# Redesigning a minibinder against a putative Bacillales transposase

The starting design was an 88-residue minibinder with three helices. Its target was a putative transposase from Bacillales, possibly a single domain of that protein.

Target sequence: MELVDELGFPVETACRLVGIHKSMFYRYRARMKSGAHPRRCFRQDEIRDQVHVFCQTHPTYGYRRIWALLRRNGVHANSKTVYRVMKKEGLLQPSKRYDARRTLRKWDLPVSGSNQVWHIDLTKIWTDEGWVYLFSVVDAYDRRVVAWDLSRFCRDDEAIHVLEEAVNVAFPYGVRGSGLKLVQDNGSQFTSRDFVQTLKTLGITPIRTSYRHPQSNGKMERWYRTLKEEEVWPNEYRTLEEARASIGQYIHFYNYERVHSSLGYLTPMEVYSGELSTHVA

Starting binder sequence: MFPLGNEEVAREVVRVLYELAAFIYYLMQNGEASFRELKRYLRNLLRLARAVRDQFRRMGDEDRAERMSFTMDIVRVLQRMVREQEAQ

Computed backbone of the complex, before any changes:
């Protein structure tokens, strides 16, 4: 729907209040729309350009994350070089004050490997067709999105579907007897008779979060915040299918390409792959 | 200032304020605005984003309020970057 662009009210008003001439902003918008991503030649004189590209798309990342992204995309520069480039170009983040309390949860289950504890939850995402619901199953150890589904409905049927997808992907020889635990809240999707019976049939132990300790499902909260900040909020989705395609591409990036400081700057799938080599039966 | 009760307006306002932060970053990186101009743009954008966030909160639209908080965080990072670059 192009109605808002045709009216121009929010753009013109916002530009005026910020003090930017709207013609400059419209010219910038046009440039960004017409830009196909050119195939880049990875020459050494392009390190500066690559740093700027990643900083434009990840404005809250520090230099070590930017360095890891460059390395993953075939740009071979040491972290000191990336740091010096970012400093000279004014791209360094402010000094951060880490709040370690957010990473320490007394009620978190101990995990020593992949496929021991999963979390399930949903979030809603706006499209021009209305709200849609993303169910996700996330591994507590490697942080990968094991399975996901985007639907117009948020019933127990959708929760069961995504759980079964996760099981089929992660346990091709069966999940029964594995000791898998599933952390969930007390939502109607997860307390329904059909969902509870599915867990029983599969042999999965439910762990229900206490409402007194809502942070006990913090792995899901962190996943959804990351998804929203990096994918959902920067984009517009016209339809469910458009959202599904875009979010699917992002989840692939998240699993295979996005590094995490909490994983020692590995991707979720790198951590998981190491576990598979240890536990191949 | 914005009729945020209208869903189309609310979505566009959130998008435009985020895009303005990205545009100011673009101006900074390409040298197309002075440090004085960049500081003024960022101050005004932060003030506007805060006002919009607060209106969404009063309306009970916590999702869009969180989106505006994210944009405000970006603006604060950019403000520090401009000050550090100017000091060099």
């Amino acid at each position: 729907m192009e109605l808002v662009d045709e009216l121009g009210f929010p753009v013109e008003t916002a530009c005026r209040l910020v003090g930017i001439h709207k013609s400059m902003f419209y010219r910038y918008r046009a440039r960004m729309k017409s830009g196909a991503h050119p195939r880049r030649c990875f020459r050494q004189d392009e390190i500066r350009d690559q740093v700027h590209v990643f900083c434009q798309t990840h404005p809250t990342y520090g230099y070590r994350r930017i360095w890891a992204l460059l390395r993953r995309n075939g740009v071979h520069a040491n972290s000191k070089t990336v740091y010096r480039v970012m400093k000279k170009e004014g791209l360094l983040q402010p000094s951060k004050r880490y709040d370690a309390r957010r990473t320490l949860r007394k009620w978190d289950l101990p995990v020593s490997g992949s496929n021991q504890v999963w979390h399930i939850d949903l979030t809603k995402i706006w499209t021009d067709e209305g709200w849609v619901y993303l169910f996700s199953v996330v591994d507590a150890y490697d942080r990968r999105v094991v399975a996901w589904d985007l639907s117009r409905f948020c019933r127990d049927d959708e929760a069961i579907h995504v759980l079964e997808e996760a099981v089929n992907v992660a346990f091709p020889y069966g999940v029964r007897g594995s000791g898998l635990k599933l952390v969930q809240d007390n939502g109607s999707q997860f307390t329904s008779r059909d969902f509870v019976q599915t867990l029983k049939t599969l042999g999965i132990t439910p762990i229900r979060t206490s409402y007194r300790h809502p942070q006990s499902n913090g792995k899901m909260e962190r996943w959804y915040r990351t998804l929203k900040e990096e994918e959902v909020w920067p984009n517009e989705y016209r339809t469910l299918e458009e959202a599904r395609a875009s979010i699917g591409q992002y989840i692939h990036f998240y699993n295979y390409e996005r590094v995490h400081s909490s994983l020692g700057y590995l991707t979720p799938m790198e951590v998981y792959s190491g576990e598979l080599s240890t536990h191949v039966a | 200032m914005f009729p945020l009760g209208n869903e189309e307006v609310a979505r566009e306002v959130v998008r435009v304020l985020y895009e303005l932060a990205a545009f100011i970053y673009y101006l900074m990186q390409n040298g197309e605005a002075s440090f004085r101009e960049l500081k003024r743009y960022l101050r005004n954008l932060l003030r506007l984003a805060r006002a919009v966030r607060d209106q969404f909160r009063r309306m009970g639209d916590e999702d869009r309020a969180e989106r505006m908080s994210f944009t405000m965080d970006i603006v604060r990072v950019l403000q520090r970057m401009v000050r550090e670059q100017e000091a060099q």

All structures and binding effects described here were calculated, and none has been checked by experiment.

Binder helix 1 laid V16, L20, F23, I24 and L27 across a hydrophobic patch formed by target V11, A14, I20, M24, F25 and Y28, while binder E12 and E19 paired with target R29. Helix 2 covered target L17 through I20, and helix 3 reached target K228, E229 and W233. This design was the first running best.

## Round 1: E66D

E66D shortened an acidic side chain in binder helix 3 that rested against target W233. Predicted binding was essentially unchanged, and the starting design remained the running best. D66 still touched W233 and added a salt bridge to target R225. An exposed ion pair may gain little over leaving both charges in water.

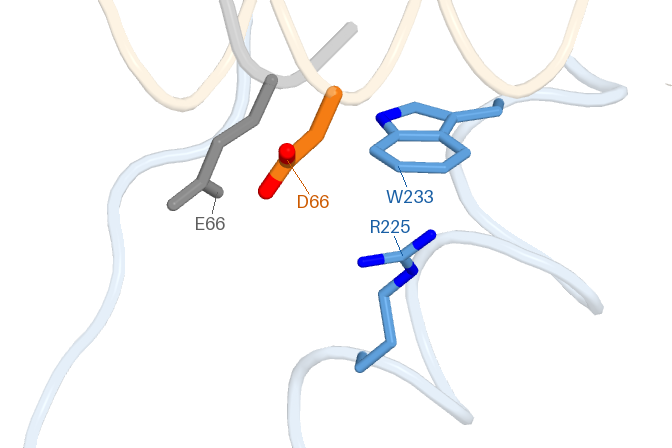
E66D is shown with target R225 and W233, with the old side chain in gray, the new one in orange and target residues in blue. These views use one predicted model apiece and draw its polar contacts as dashes; a bond that most other predictions lack is treated as absent in the text.

## Round 2: R67Y and V77L

Both changes lay in helix 3, where binder R67 touched target W233 and hydrogen-bonded to its backbone, and binder V77 had no lasting contact. The calculation neither favored nor disfavored the pair, which was set aside. Y67 preserved both interactions with W233, suggesting that they did not require arginine. The binder shifted, with L77 reaching target H58 and binder R15 no longer lying against target E236.

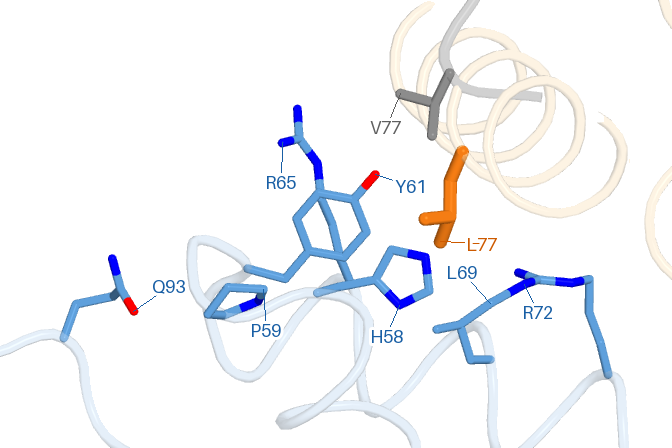
V77L is shown with target H58, Y61, R65, L69 and R72.

## Round 3: R80Q and E84Q

This round replaced two charged residues late in binder helix 3 with glutamine. Neither had touched the target consistently. Predicted binding stayed level, so neither change was kept. In a shifted pose, Q80 met target T57, Q84 grazed it, and binder Y18 and Y25 reached target R72 and N73, respectively. Lost contacts with target W233 and E236 may have offset these gains.

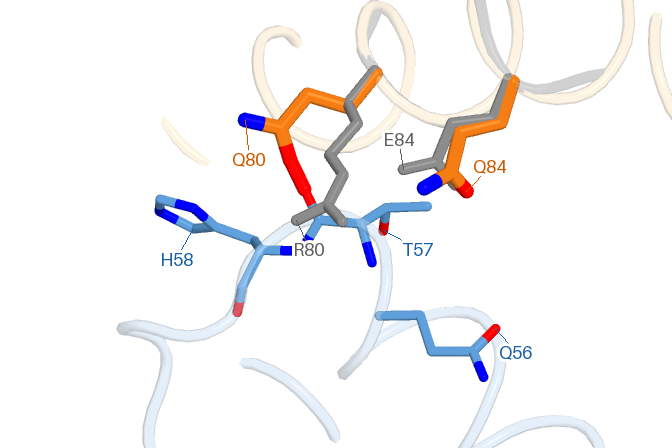
R80Q and E84Q are shown with target Q56, T57 and H58, with the old binder superimposed on the new pose.

## Round 4: F2Y and N44D

F2Y added a hydroxyl to a binder loop residue nestled against target P10, T13 and A14. N44D put a charge on a helix 2 residue that touched target V18 and hydrogen-bonded to its backbone. Together they were predicted to weaken binding and were dropped. The variant could not be placed reliably on the target. Burying either the hydroxyl or the charge could have been costly, but their effects could not be separated.

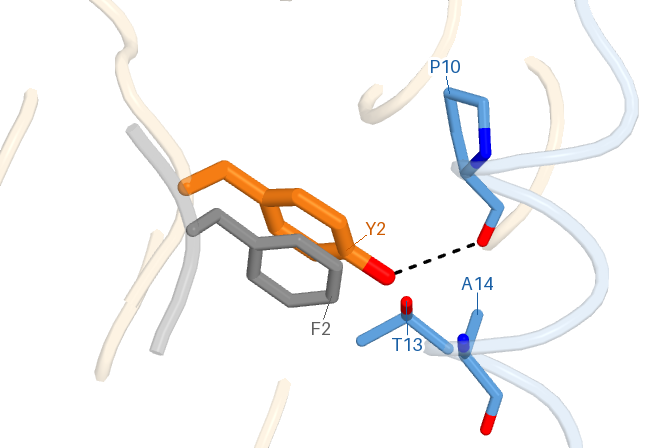
F2Y is shown with target P10, T13 and A14.

## Round 5: Y26R

Y26 in binder helix 1 leaned on target Y28 and hydrogen-bonded to target R31. The calculation disfavored replacing it with arginine, and tyrosine stayed. No dependable binding arrangement emerged. Arginine plausibly gave up the aromatic contact while bringing positive charge close to R31.

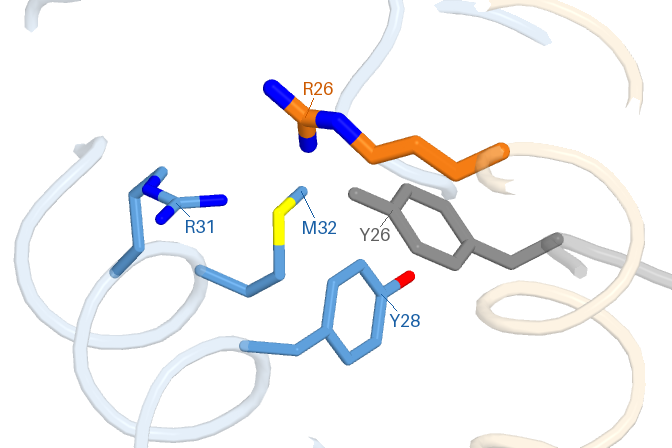
Y26R is shown with target Y28, R31 and M32.

## Round 6: M81A

M81A trimmed a binder helix 3 residue that had no persistent target contact. It made no appreciable difference to predicted binding and was not adopted. The pose moved, and A81 only brushed target H58. Methionine had apparently contributed little there.

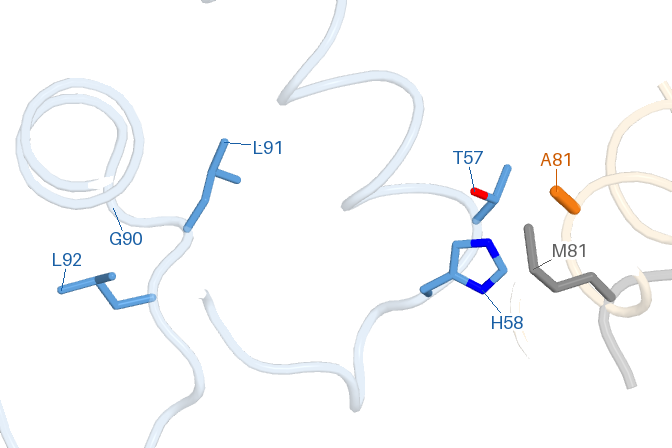
M81A is shown with target T57, H58, G90, L91 and L92.

## Round 7: L45F

L45F enlarged a binder helix 2 side chain that sat against target V18. The calculation was indifferent, leaving the running best in place. F45 retained the V18 contact. As the binder moved, its L20 reached target V18 and its Y25 reached target F54, while its E66 left target W233. The site seemed to accept a larger hydrophobic group without rewarding it.

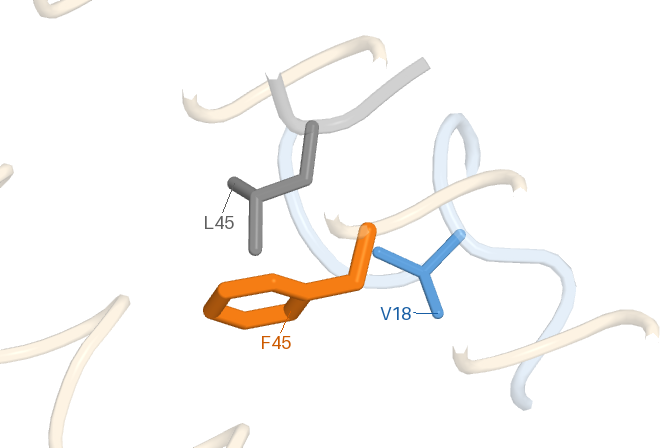
L45F is shown with target V18.

## Round 8: R80W

R80W put a large aromatic ring on binder helix 3, where arginine had made no sustained contact. Binding was predicted to remain about the same, and the change was discarded. Although the pose shifted, W80 also found no regular partner, which probably left its hydrophobic surface unused.

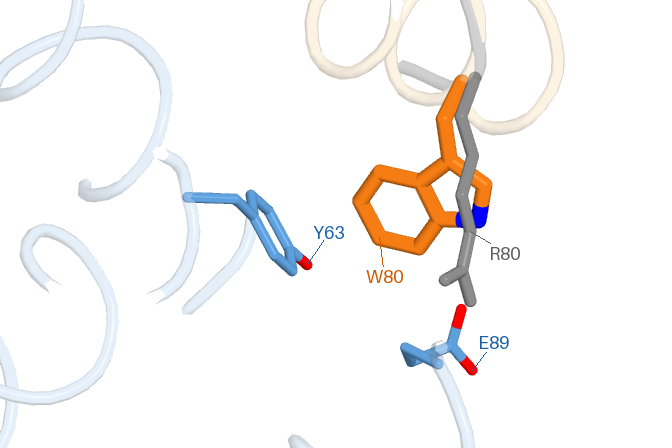
R80W is shown with target Y63 and E89, with the old binder superimposed on the new pose.

## Round 9: R15D and L45S

R15D reversed the charge of a binder helix 1 residue that formed a salt bridge with target E236 and lay near target R29. L45S made the side chain against target V18 small and polar. The pair was disfavored by the calculation and was not carried forward.

D15 had no stable partner, and S45 scarcely reached V18. The pose shifted, breaking the salt bridges from binder E12 to target R29 and from binder D63 to target K228, along with binder R11's contact with target W126. Lost hydrophobic cover over V18 was a plausible cause, though the charge reversal may also have mattered.

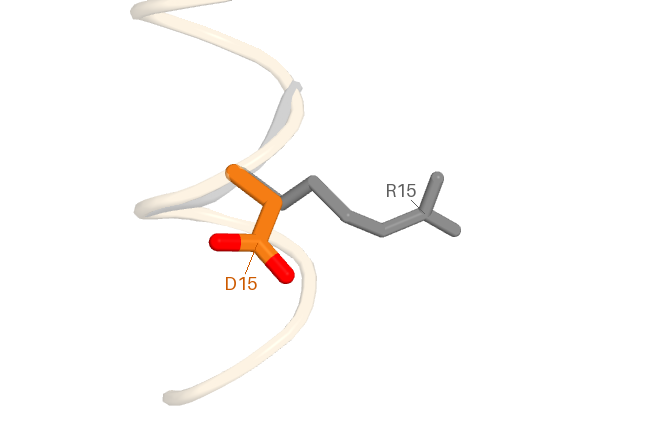
R15D is shown with the old binder superimposed on the new pose and no target residue near enough to draw.

## Round 10: I24W

Binder I24, in helix 1, lay against target I20. Substituting tryptophan was predicted to weaken binding greatly, so isoleucine was retained. The variant had no trustworthy pose. The ring was probably too bulky for the space beside I20.

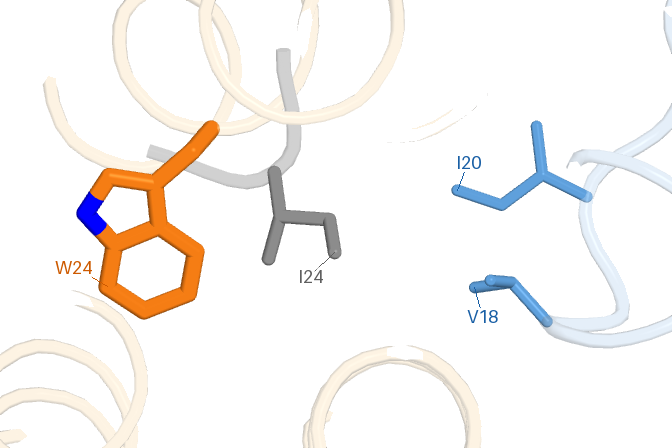
I24W is shown with target V18 and I20, with the variant superimposed on the earlier design's pose.

## Round 11: A22F and F23L

These changes affected neighbors in binder helix 1. A22 only skimmed target Y28, whereas F23 contacted target I20, M24, F25 and Y28. The calculation strongly favored the pair, and the variant became the running best.

L23 kept the same partners, while F22 settled against target Q50, V53 and F54. In the shifted pose, binder Y18 hydrogen-bonded to target Q50 and touched F54, and binder V16 reached target F25. Contacts with target W126 and E236 were lost. The gain probably came from covering an additional hydrophobic patch while keeping the original one, though this round did not separate the two changes.

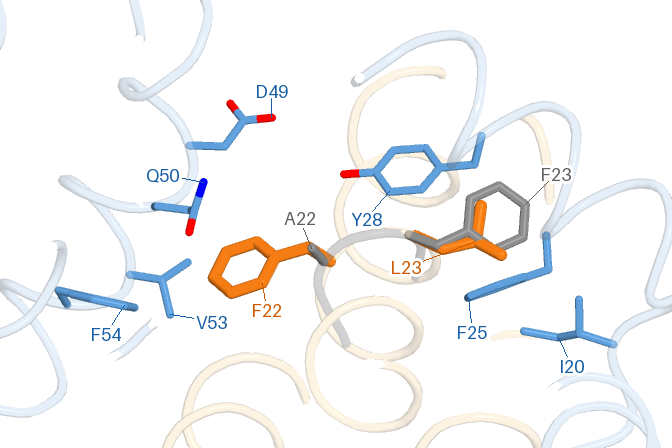
A22F and F23L are shown with target I20, F25, Y28, Q50, V53 and F54, with the old binder superimposed on the new pose.

## Round 12: L27R and E86F

On the new running best, L27R altered a helix 1 residue touching target M24, and E86F altered a helix 3 residue with no regular contact. Predicted binding held steady, and neither was kept. R27 still lay against M24, perhaps using the hydrocarbon part of its side chain. F86 did not engage the target.

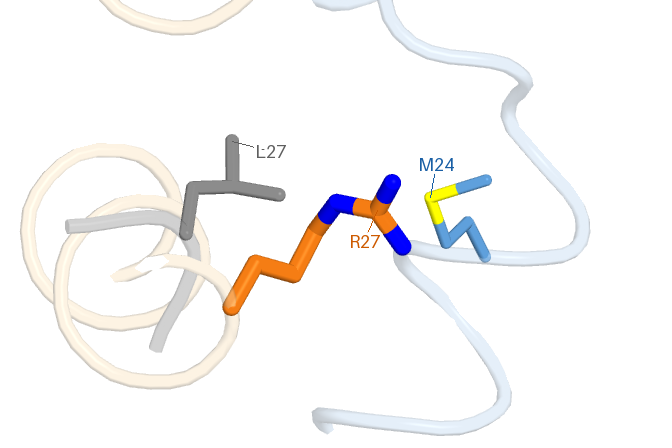
L27R is shown with target M24.

## Round 13: L23F and D63E

L23F restored the original residue against target I20, M24, F25 and Y28. D63E lengthened a binder helix 3 residue that now formed a salt bridge with target R72. The calculation showed no preference, so L23 and D63 stayed. F23 touched the same residues as leucine, while E63 lost the bridge. This pointed to F22 as the main source of the round 11 gain, although the accompanying D63E left some doubt.

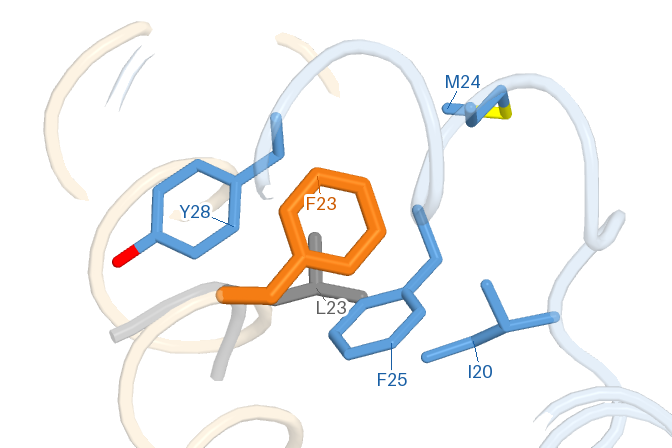
L23F is shown with target I20, M24, F25 and Y28.

## Round 14: N44T

N44T changed the binder helix 2 residue that touched target V18 and hydrogen-bonded to its backbone. It was predicted to have little effect on binding and was not retained. T44 lost the hydrogen bond but stayed against V18, which binder Y41 now also touched. The bond therefore appeared dispensable, at least with a neutral replacement.

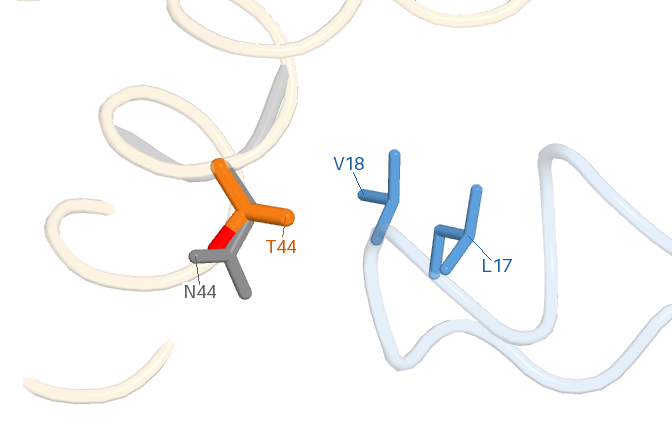
N44T is shown with target L17 and V18, with the old binder superimposed on the new pose.

## Round 15: E8R

E8R reversed a charge early in binder helix 1, where glutamate had made only glancing contact with target M1 and L3. The calculation rated it level with the running best, which stood. R8 rested on target L7, a contact probably too peripheral to matter.

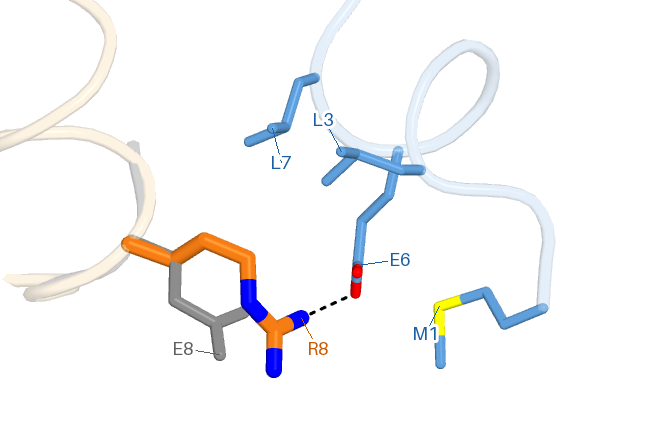
E8R is shown with target M1, L3, E6 and L7.

## Round 16: E66L

E66L removed the charge from a binder helix 3 residue that, in the current pose, formed a salt bridge with target R72. The change was predicted to strengthen binding and joined the running best. L66 lay against target E221 and R225, and binder R57 gained a salt bridge to E221. Leucine probably covered the hydrocarbon portions of those side chains. Removing a negative charge near E221 may also have helped, something E66D had not done in round 1.

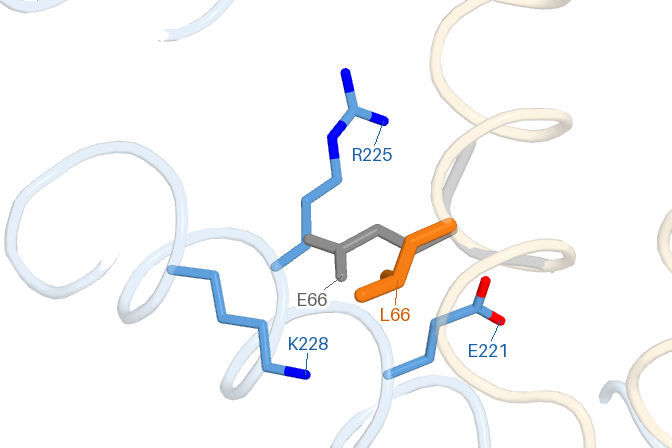
E66L is shown with target E221, R225 and K228, with the old binder superimposed on the new pose.

## The final design

The best design carried A22F, F23L and E66L. Its modeled interface was confident, and it was predicted to bind much more strongly than the starting design.

Final binder sequence: MFPLGNEEVAREVVRVLYELAFLIYYLMQNGEASFRELKRYLRNLLRLARAVRDQFRRMGDEDRALRMSFTMDIVRVLQRMVREQEAQ

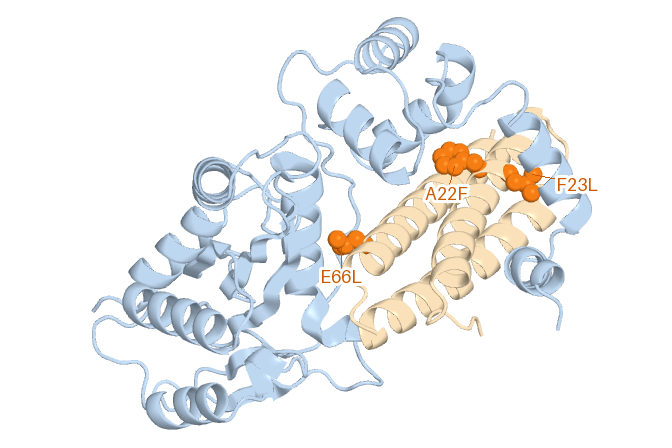
The final complex is shown with the target in pale blue, the binder in pale orange and side chains that differ from the start as orange spheres.

## What this target wants from a binder

The predictions favored a binder whose helix 1 covered two hydrophobic patches. Phenylalanine at binder position 22 suited target V53 and F54, with binder Y18 bonding to nearby target Q50. Either leucine or phenylalanine at position 23 suited target I20, M24, F25 and Y28. Around these, the calculation supported isoleucine at 24 against target I20, tyrosine at 26 beside target Y28 and R31, and leucine or phenylalanine at 45 over target V18. In helix 3, it preferred leucine to glutamate at 66, against target E221 and R225.

Changes to avoid, according to the predictions, were tryptophan at binder position 24, arginine at 26, and the pairs F2Y with N44D and R15D with L45S. Changes at position 8 or toward the binder's C-terminus offered no predicted advantage.